Substitutions in a minibinder for a DUF4348 domain-containing protein

The target is a DUF4348 domain-containing protein from Dysgonomonas; the sequence shown may be one domain of it.

Target sequence: MKTEGISKKKGEDFDSFYSKFMSDAKFQKSRVTFPLKCDISEPGRNLKIIEANDWIPMKVPISQVDRSIYKVKITKTSTVVTHRIYIENSDTDILLKYKLIKGKWYLIYYKSIFL

Starting binder sequence: MSEAERRRLRRKKNKILILLALVAPDPTPFMEGMEEAETEEELREAVGRTYELMLRALDGDPEVARRMIEMLRRALRQ

Predicted structure:
Amino acid sequence: MKTEGISKKKGEDFDSFYSKFMSDAKFQKSRVTFPLKCDISEPGRNLKIIEANDWIPMKVPISQVDRSIYKVKITKTSTVVTHRIYIENSDTDILLKYKLIKGKWYLIYYKSIFL
Amino acid sequence: MSEAERRRLRRKKNKILILLALVAPDPTPFMEGMEEAETEEELREAVGRTYELMLRALDGDPEVARRMIEMLRRALRQ
């Protein structure tokens, strides 16, 4: 065996990052890529950017959202994690995308649909 | 109340709920006030009453709570 492609470093563990991200508001803000690219779509309005001064801290880890109200879908790759939160039988939906960048996880995208 | 009005009110309630999903650790007081609302005006008033709950959830930061309330009110205007 002359070469191994499996020993590459991947950087920060997502679950460790996410635990701190959701529990420390200053750390959270430092790990959002501001101006944050977004797609907040509602009748008559589309917002494409969230500025740091408009940030509203997220306090509820995805594992702790109230499942009597919300449905959750999570997809994970080695460099991208996507959290989707929605209410069944409605037109409401939130999508959050995280990306591993130079060994560290960042929130890079927020999409919200209200119709 | 017509069925169309009932559907419209339900859609607005769902808009508020989805915006609260990641911010409000205990959605129960919000759900109770919104479920009791039978008109858009009552729903708007229920959202206004959430300010004190938002202050508590957001570590007493009134600027962030005000931004959250404005976002919720904007969702109701559409």

Every structure and every binding outcome described here was computed, not measured.

1. Three substitutions go into the starting design together: Leu22 to Pro, Val64 to Phe and Leu72 to Met. Leu22, in a loop, touches the target's Met58, Ile85 and Leu96, and its backbone hydrogen-bonds with the backbone of the target's Lys59 and Val60. Val64, on helix 4, touches the target's Ile56. Leu72, also on helix 4, has no steady target contact. True or false: the triple variant would outperform the running best, here called the reference, in binding the target?
Prediction: True, it would outperform it, and all three substitutions carry forward. Pro22 keeps the backbone bonds and Met58, and now meets the target's Ile94 instead of Ile85 and Leu96. Phe64 reaches the target's Pro57 as well as Ile56, while Met72 still touches nothing steadily. The larger Phe64 probably covers more greasy surface, but the three changes are not separated.

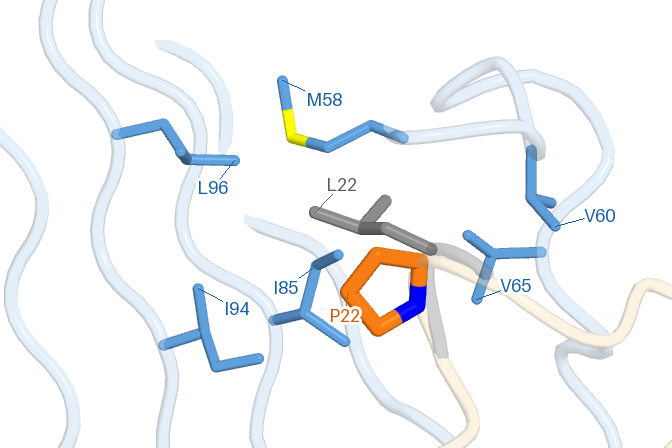
Leu22 to Pro, with the old side chain in gray, the new one in orange and the target's residues, including Met58, Ile85 and Ile94, in blue. The close-ups each come from a single predicted structure, whose polar contacts are dashed; only those that persist from model to model count as bonds in the text.

2. Leu17 sits on helix 1, where its side chain lies against the target's Ile69 and Ile87 and its backbone hydrogen-bonds to the target's Tyr70. I was wondering whether you might tell me if Leu17 to Gln makes this binder a weaker binder of the target?
Prediction: Yes, a much weaker binder, so the reference stays. The model no longer places the binder with confidence, which leaves no new contacts to read. A likely reason is polarity: Gln offers a polar side chain where two greasy isoleucines wait.

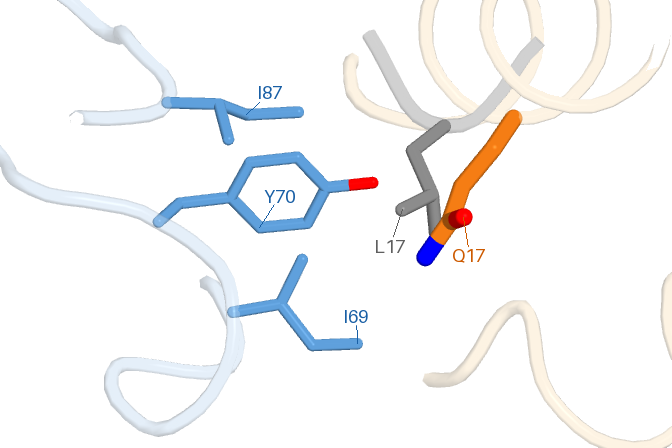
Leu17 to Gln, shown with the target's Ile69, Tyr70 and Ile87.

3. This step combines Ile18 to Phe, Leu20 to Ile and Arg67 to Tyr. Ile18, on helix 1, is surrounded by the target's Tyr70, Ile85, Tyr86, Ile87, Thr92, Asp93, Ile94 and Phe114. Leu20, on the same helix, only grazes the target's Tyr70. Arg67, on helix 4, pairs its charge with the target's Asp54, hydrogen-bonds to that residue's backbone and also touches Ile56. Could the three together weaken the interaction with the target?
Prediction: Yes, they likely weaken it greatly, and none is kept. No trustworthy placement of the variant emerges. Phe may be too large for the crowded spot Ile18 fills, though the blame cannot be divided among the three.

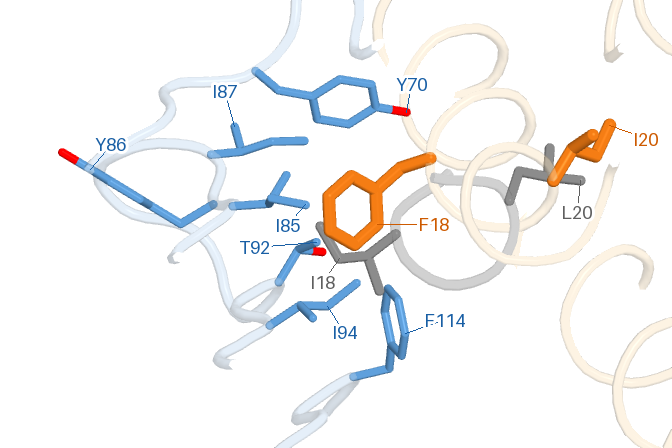
Ile18 to Phe and Leu20 to Ile, shown with target residues including Tyr70, Ile85, Ile87 and Phe114.

4. Asn14 stands on helix 1 against the target's Ile87. True or false: the Asn14 to Ala variant would outperform the reference in binding the target?
Prediction: False, it would underperform by a wide margin, and Asn14 remains. The variant's position on the target becomes uncertain. Ala is smaller and lacks the polar group of Asn, so it probably fills this place less well, but one listed contact hardly explains so large a drop.

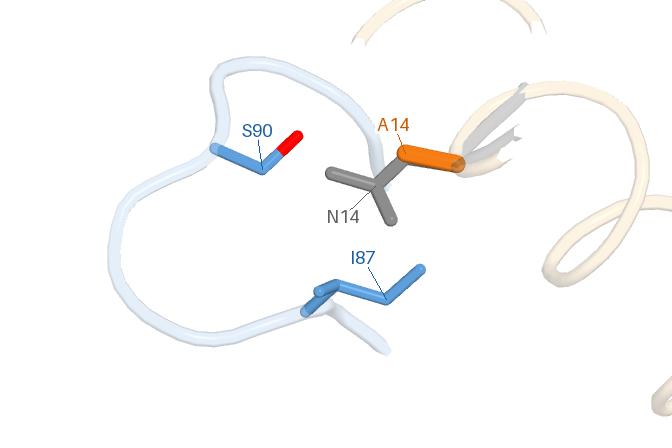
Asn14 to Ala, laid onto the earlier design's pose, with the target's Ile87 and Ser90.

5. Three helix 1 substitutions come together: Lys15 to Arg, Leu17 to Ile and Leu20 to Ile. Lys15 lies along the target's Phe114 and Leu115. Leu17 touches the target's Ile69 and Ile87, with its backbone bonded to Tyr70, and Leu20 makes only slight contact with Tyr70. I was wondering whether you might tell me if this set makes the binder a weaker binder of the target?
Prediction: Yes, a far weaker binder, so all three are dropped. The model loses confidence in where the variant sits. These are mild swaps that keep charge or greasiness, so the contacts do not explain the size of the loss; side-chain shape may matter here.

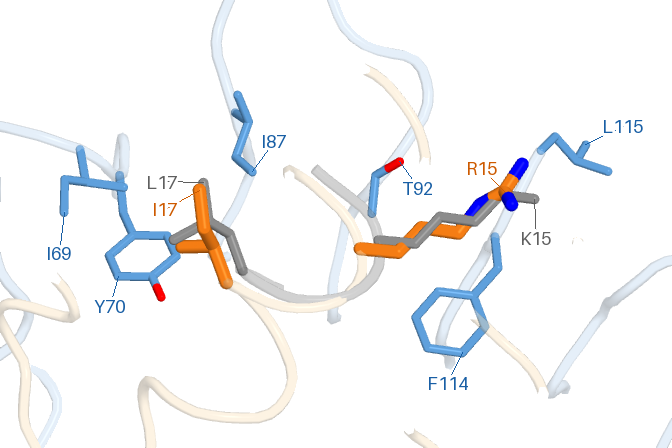
Leu17 to Ile and Lys15 to Arg, laid onto the earlier design's pose, with target residues including Ile69, Ile87, Phe114 and Leu115.

6. Ala24 is a loop residue that just reaches the target's Val60. Could Ala24 to Tyr weaken the interaction with the target?
Prediction: Yes, it likely weakens it severely, and Ala24 stays. The variant has no dependable placement. Tyr is much bulkier than Ala, so the likely trouble is a lack of room at this point.

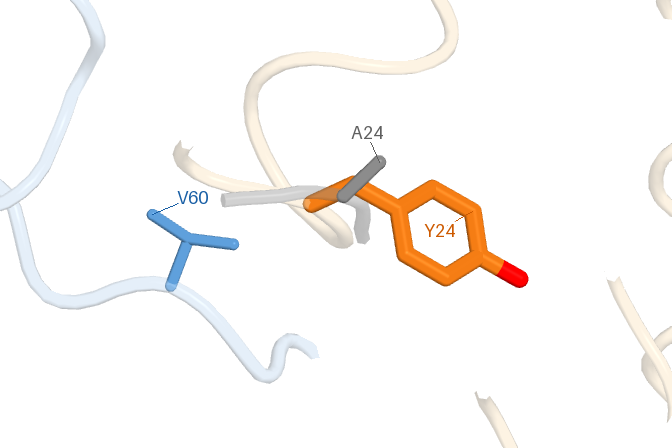
Ala24 to Tyr, laid onto the earlier design's pose, with the target's Val60.

7. Arg67 is now changed alone, to Tyr. In the reference this helix 4 residue forms a salt bridge with the target's Asp54, hydrogen-bonds to that residue's backbone and lies against Ile56. True or false: the Arg67 to Tyr variant would outperform the reference in binding the target?
Prediction: False, it would fall far behind, and Arg67 is kept. The binder's placement is no longer clear. Tyr has no positive charge to offer the acidic Asp54, which is the probable reason.

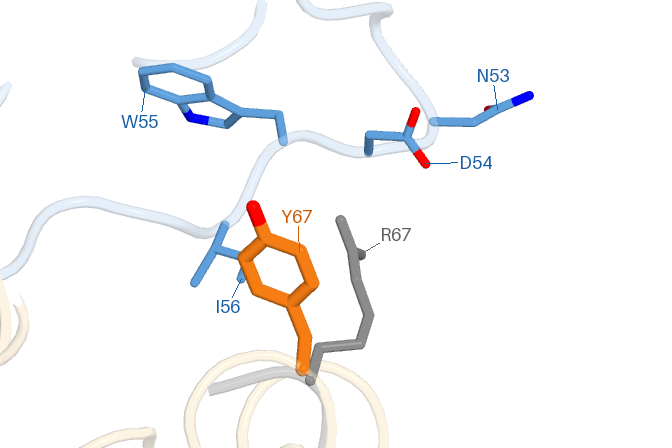
Arg67 to Tyr, laid onto the earlier design's pose, with the target's Asn53, Asp54, Trp55 and Ile56.

8. Met68 follows Arg67 on helix 4 and rests on the target's Ile56. I was wondering whether you might tell me if Met68 to Gln makes this binder a weaker binder of the target?
Prediction: Yes, a much weaker one, so Met68 remains. No reliable set of contacts can be read for Gln68. The side chains are similar in length, so the likely difference is polarity: Gln is a poorer partner for greasy Ile56.

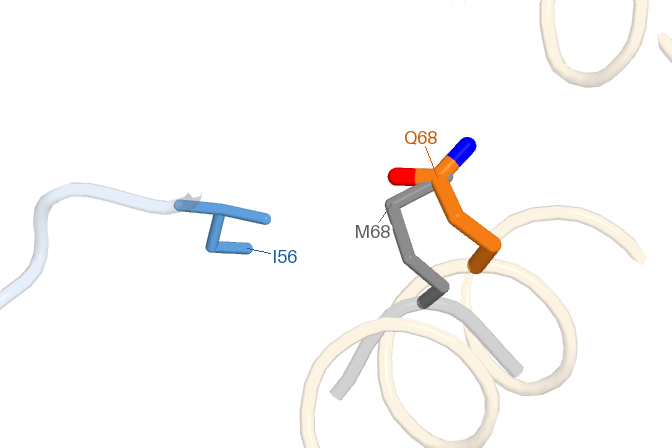
Met68 to Gln, shown with the target's Ile56.

9. This step joins Pro22 to Val, Ala24 to Phe and Asp59 to Arg, all in loops. Pro22 touches the target's Met58 and Ile94 and shares backbone hydrogen bonds with Lys59 and Val60. Ala24 skims the target's Val60. The binder's Asp59 forms a salt bridge with the target's Lys59. Could this combination weaken the interaction with the target?
Prediction: Yes, it likely weakens it badly, and the reference is unchanged. The variant cannot be placed with confidence. Arg59 would set positive charge against the target's positive Lys59, a plausible cause, though the other two substitutions may share it.

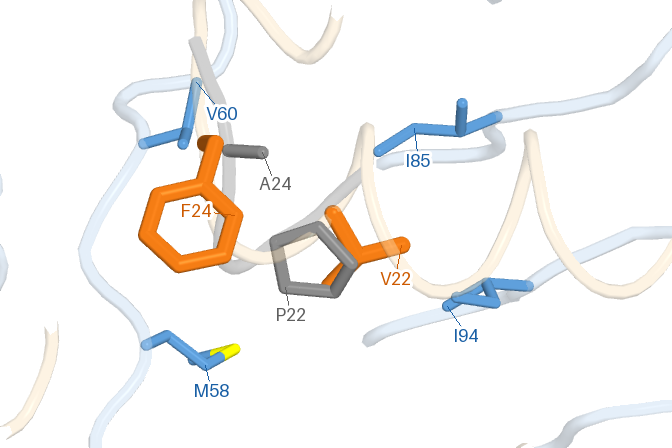
Pro22 to Val and Ala24 to Phe, laid onto the earlier design's pose, with the target's Met58, Val60, Ile85 and Ile94.

10. Here Pro25 becomes Gly, Thr50 becomes Gly and Phe64 returns to Val. Pro25, in a loop, touches the target's Val60. Thr50, on helix 3, has no steady target contact. Phe64, on helix 4, covers the target's Ile56 and Pro57. True or false: this variant would outperform the reference in binding the target?
Prediction: False, it would do far worse, and none of the three is adopted. Its pose is uncertain. Gly25 and Val64 are both smaller than what they replace, so lost greasy contact is a likely contributor, but no single change can be blamed.

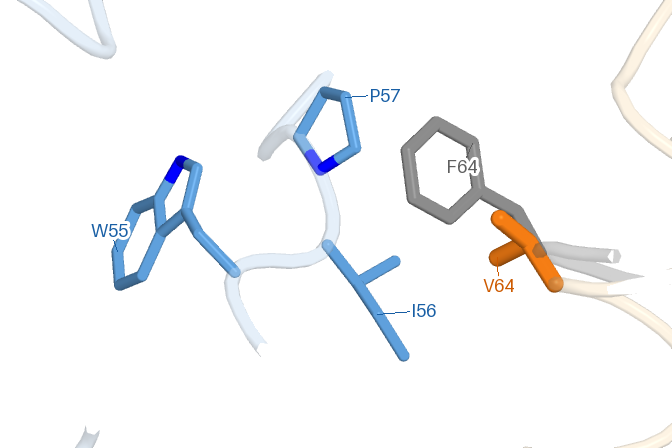
Phe64 to Val, laid onto the earlier design's pose, with the target's Trp55, Ile56 and Pro57.

11. Asn14, on helix 1 beside the target's Ile87, is exchanged for a long, charged residue. I was wondering whether you might tell me if Asn14 to Arg makes this binder a weaker binder of the target?
Prediction: Yes, a far weaker binder, and Asn14 stays. This time the pose can be read: Arg14 only lightly meets the target's Ile87 and Ser90. Elsewhere, the binder's Pro27 gains the target's Tyr70 while Ala21 loses Ile85. Arg is probably too large and charged to replace the snug contact of Asn with Ile87.

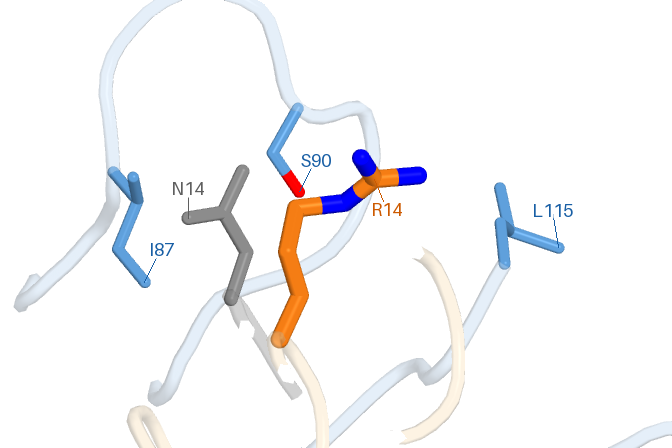
Asn14 to Arg, shown with the target's Ile87, Ser90 and Leu115.

12. Asn14 to Pro, Ile18 to Met and Arg74 to Lys arrive together. Asn14 touches the target's Ile87, and Ile18 sits among the target's Tyr70, Ile85, Tyr86, Ile87, Thr92, Asp93, Ile94 and Phe114. Arg74, on helix 4, lies near the target's Arg45, which carries the same charge. Could these substitutions weaken the interaction with the target?
Prediction: Yes, they likely weaken it greatly, so the reference holds. No confident placement is found. Proline tends to disturb helices, which may well hurt at position 14, but the shares of the other two are unknown. Lys74 would in any case keep the like charge near Arg45.

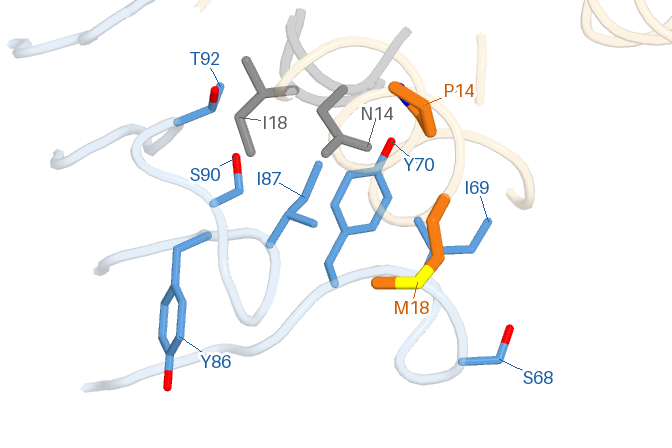
Ile18 to Met and Asn14 to Pro, laid onto the earlier design's pose, with target residues including Tyr70, Tyr86, Ile87 and Thr92.

13. Gly33 is on helix 2 and has no steady contact with the target. True or false: the Gly33 to Ile variant would outperform the reference in binding the target?
Prediction: True, it would outperform it, and Ile33 carries forward. The new side chain does not touch the target steadily either. Around it, the binder's Met31 gains the target's Ile69, Leu17 gives up that residue, and Asp26 no longer sits near the like-charged Asp66. These small shifts do not clearly explain the gain; the larger, greasy Ile may help the binder's own packing.

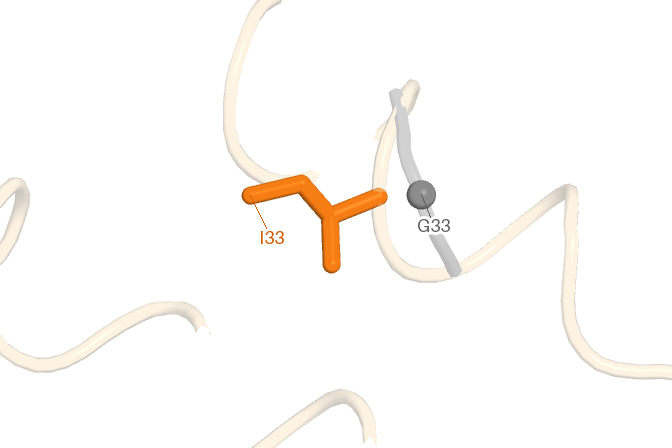
Gly33 to Ile, with no target residue close enough to be drawn.

14. Gln78 is the last residue of the binder, in a loose end that brushes the target's Pro43. I was wondering whether you might tell me if Gln78 to Tyr makes this binder a weaker binder of the target?
Prediction: Not weaker, just about equivalent, so the reference keeps Gln78. Tyr78 touches Pro43 just as lightly, and the binder's Arg74 loses its contact with the target's Arg45. With so little contact before or after, the side chain here probably matters little.

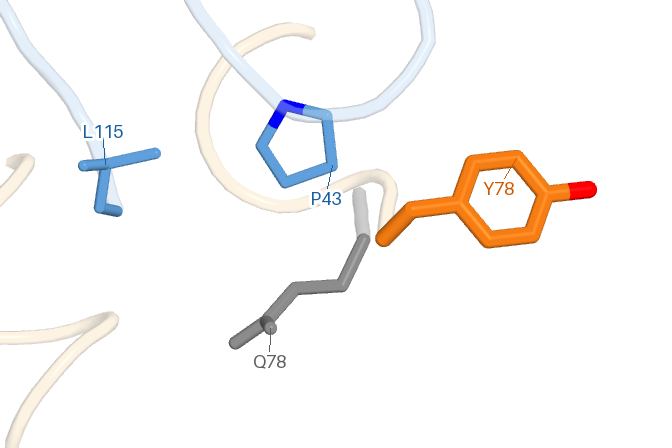
Gln78 to Tyr, shown with the target's Pro43 and Leu115.

15. Leu19 to Glu, Phe64 to Tyr and Arg67 to Val are tried at once. Leu19, on helix 1, lies on the target's Phe114. Phe64 covers the target's Ile56 and Pro57. Arg67 hydrogen-bonds through its side chain to the backbone of the target's Asn53 and Asp54, and touches Asp54 and Ile56. Could this trio weaken the interaction with the target?
Prediction: Yes, it likely weakens it heavily, and none is retained. The variant has no clear pose. Glu19 would bring charge to greasy Phe114 and Val67 would remove the charge facing Asp54; either could contribute, and the step does not separate them.

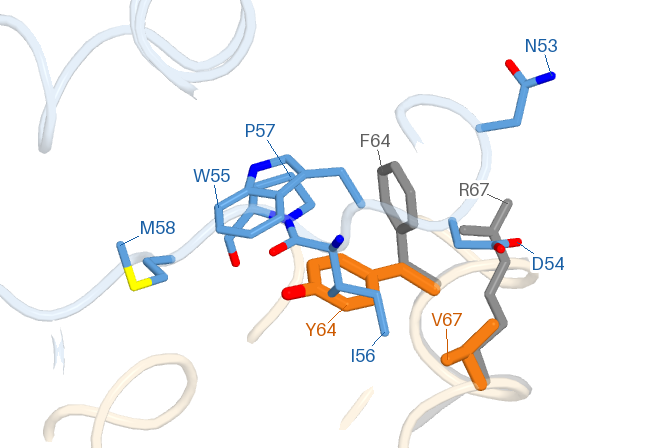
Arg67 to Val and Phe64 to Tyr, laid onto the earlier design's pose, with target residues including Asn53, Asp54, Ile56 and Pro57.

16. The set is Arg11 to Trp, Ala57 to Gly and Gln78 to Glu. Arg11, on helix 1, slightly touches the target's Leu115. Ala57, on helix 3, is just within reach of the target's Lys59, and Gln78 brushes Pro43. True or false: this variant would outperform the reference in binding the target?
Prediction: False, it would underperform by a large margin, and the reference stands. Trp11 makes fuller contact with Leu115, Gly57 loses its touch on Lys59, and Glu78 still only brushes Pro43. The contacts do not explain so large a loss, and its source among the three stays open.

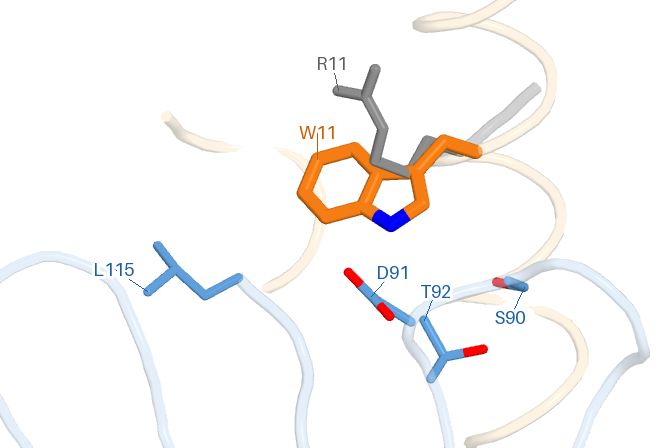
Arg11 to Trp, shown with the target's Ser90, Asp91, Thr92 and Leu115.

The overall best is the design from step 13, carrying Pro22, Ile33, Phe64 and Met72. It is predicted to bind far more strongly than the starting design.

Final binder sequence: MSEAERRRLRRKKNKILILLAPVAPDPTPFMEIMEEAETEEELREAVGRTYELMLRALDGDPEFARRMIEMMRRALRQ

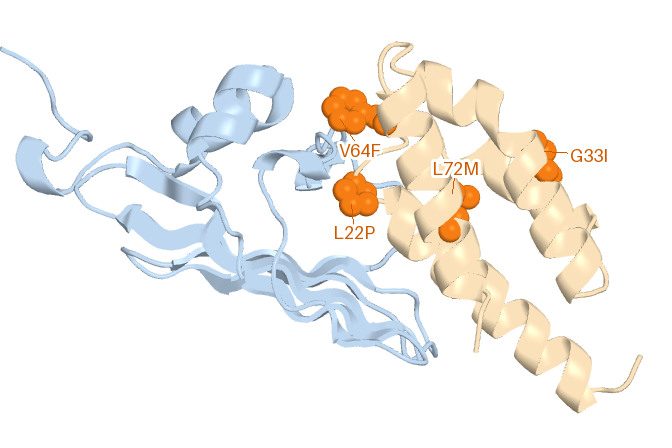
The whole final complex, with the target in pale blue, the binder in pale orange and the side chains that differ from the start as orange spheres.

What does this target seem to want from a binder? The predictions favor a greasy face on helix 1. Leu17 should stay greasy, since Gln alone costs a great deal; Ile18 and Leu19 meet the target's greasy and aromatic residues, though they are tested only in groups. Asn14 is best left alone: both Ala and Arg do badly there, as does a set containing Pro.

On helix 4, the predictions favor a positive Arg67 facing the target's Asp54 and a greasy Met68 on Ile56. Phe64 arrives in a successful group, and sets replacing it with Val or Tyr fail, which supports a large greasy residue without proving it. In the loops, Ala24 should stay small. Pro22 and Asp59, which faces the target's Lys59, look worth keeping, but their evidence comes from combined changes.

Away from the contacts, Ile33 helps on its own, so the binder's own helices deserve attention too, while position 78 tolerates Tyr. Above all, avoid polar side chains against greasy target residues, bulk in tight loops, and the loss of the charge facing Asp54.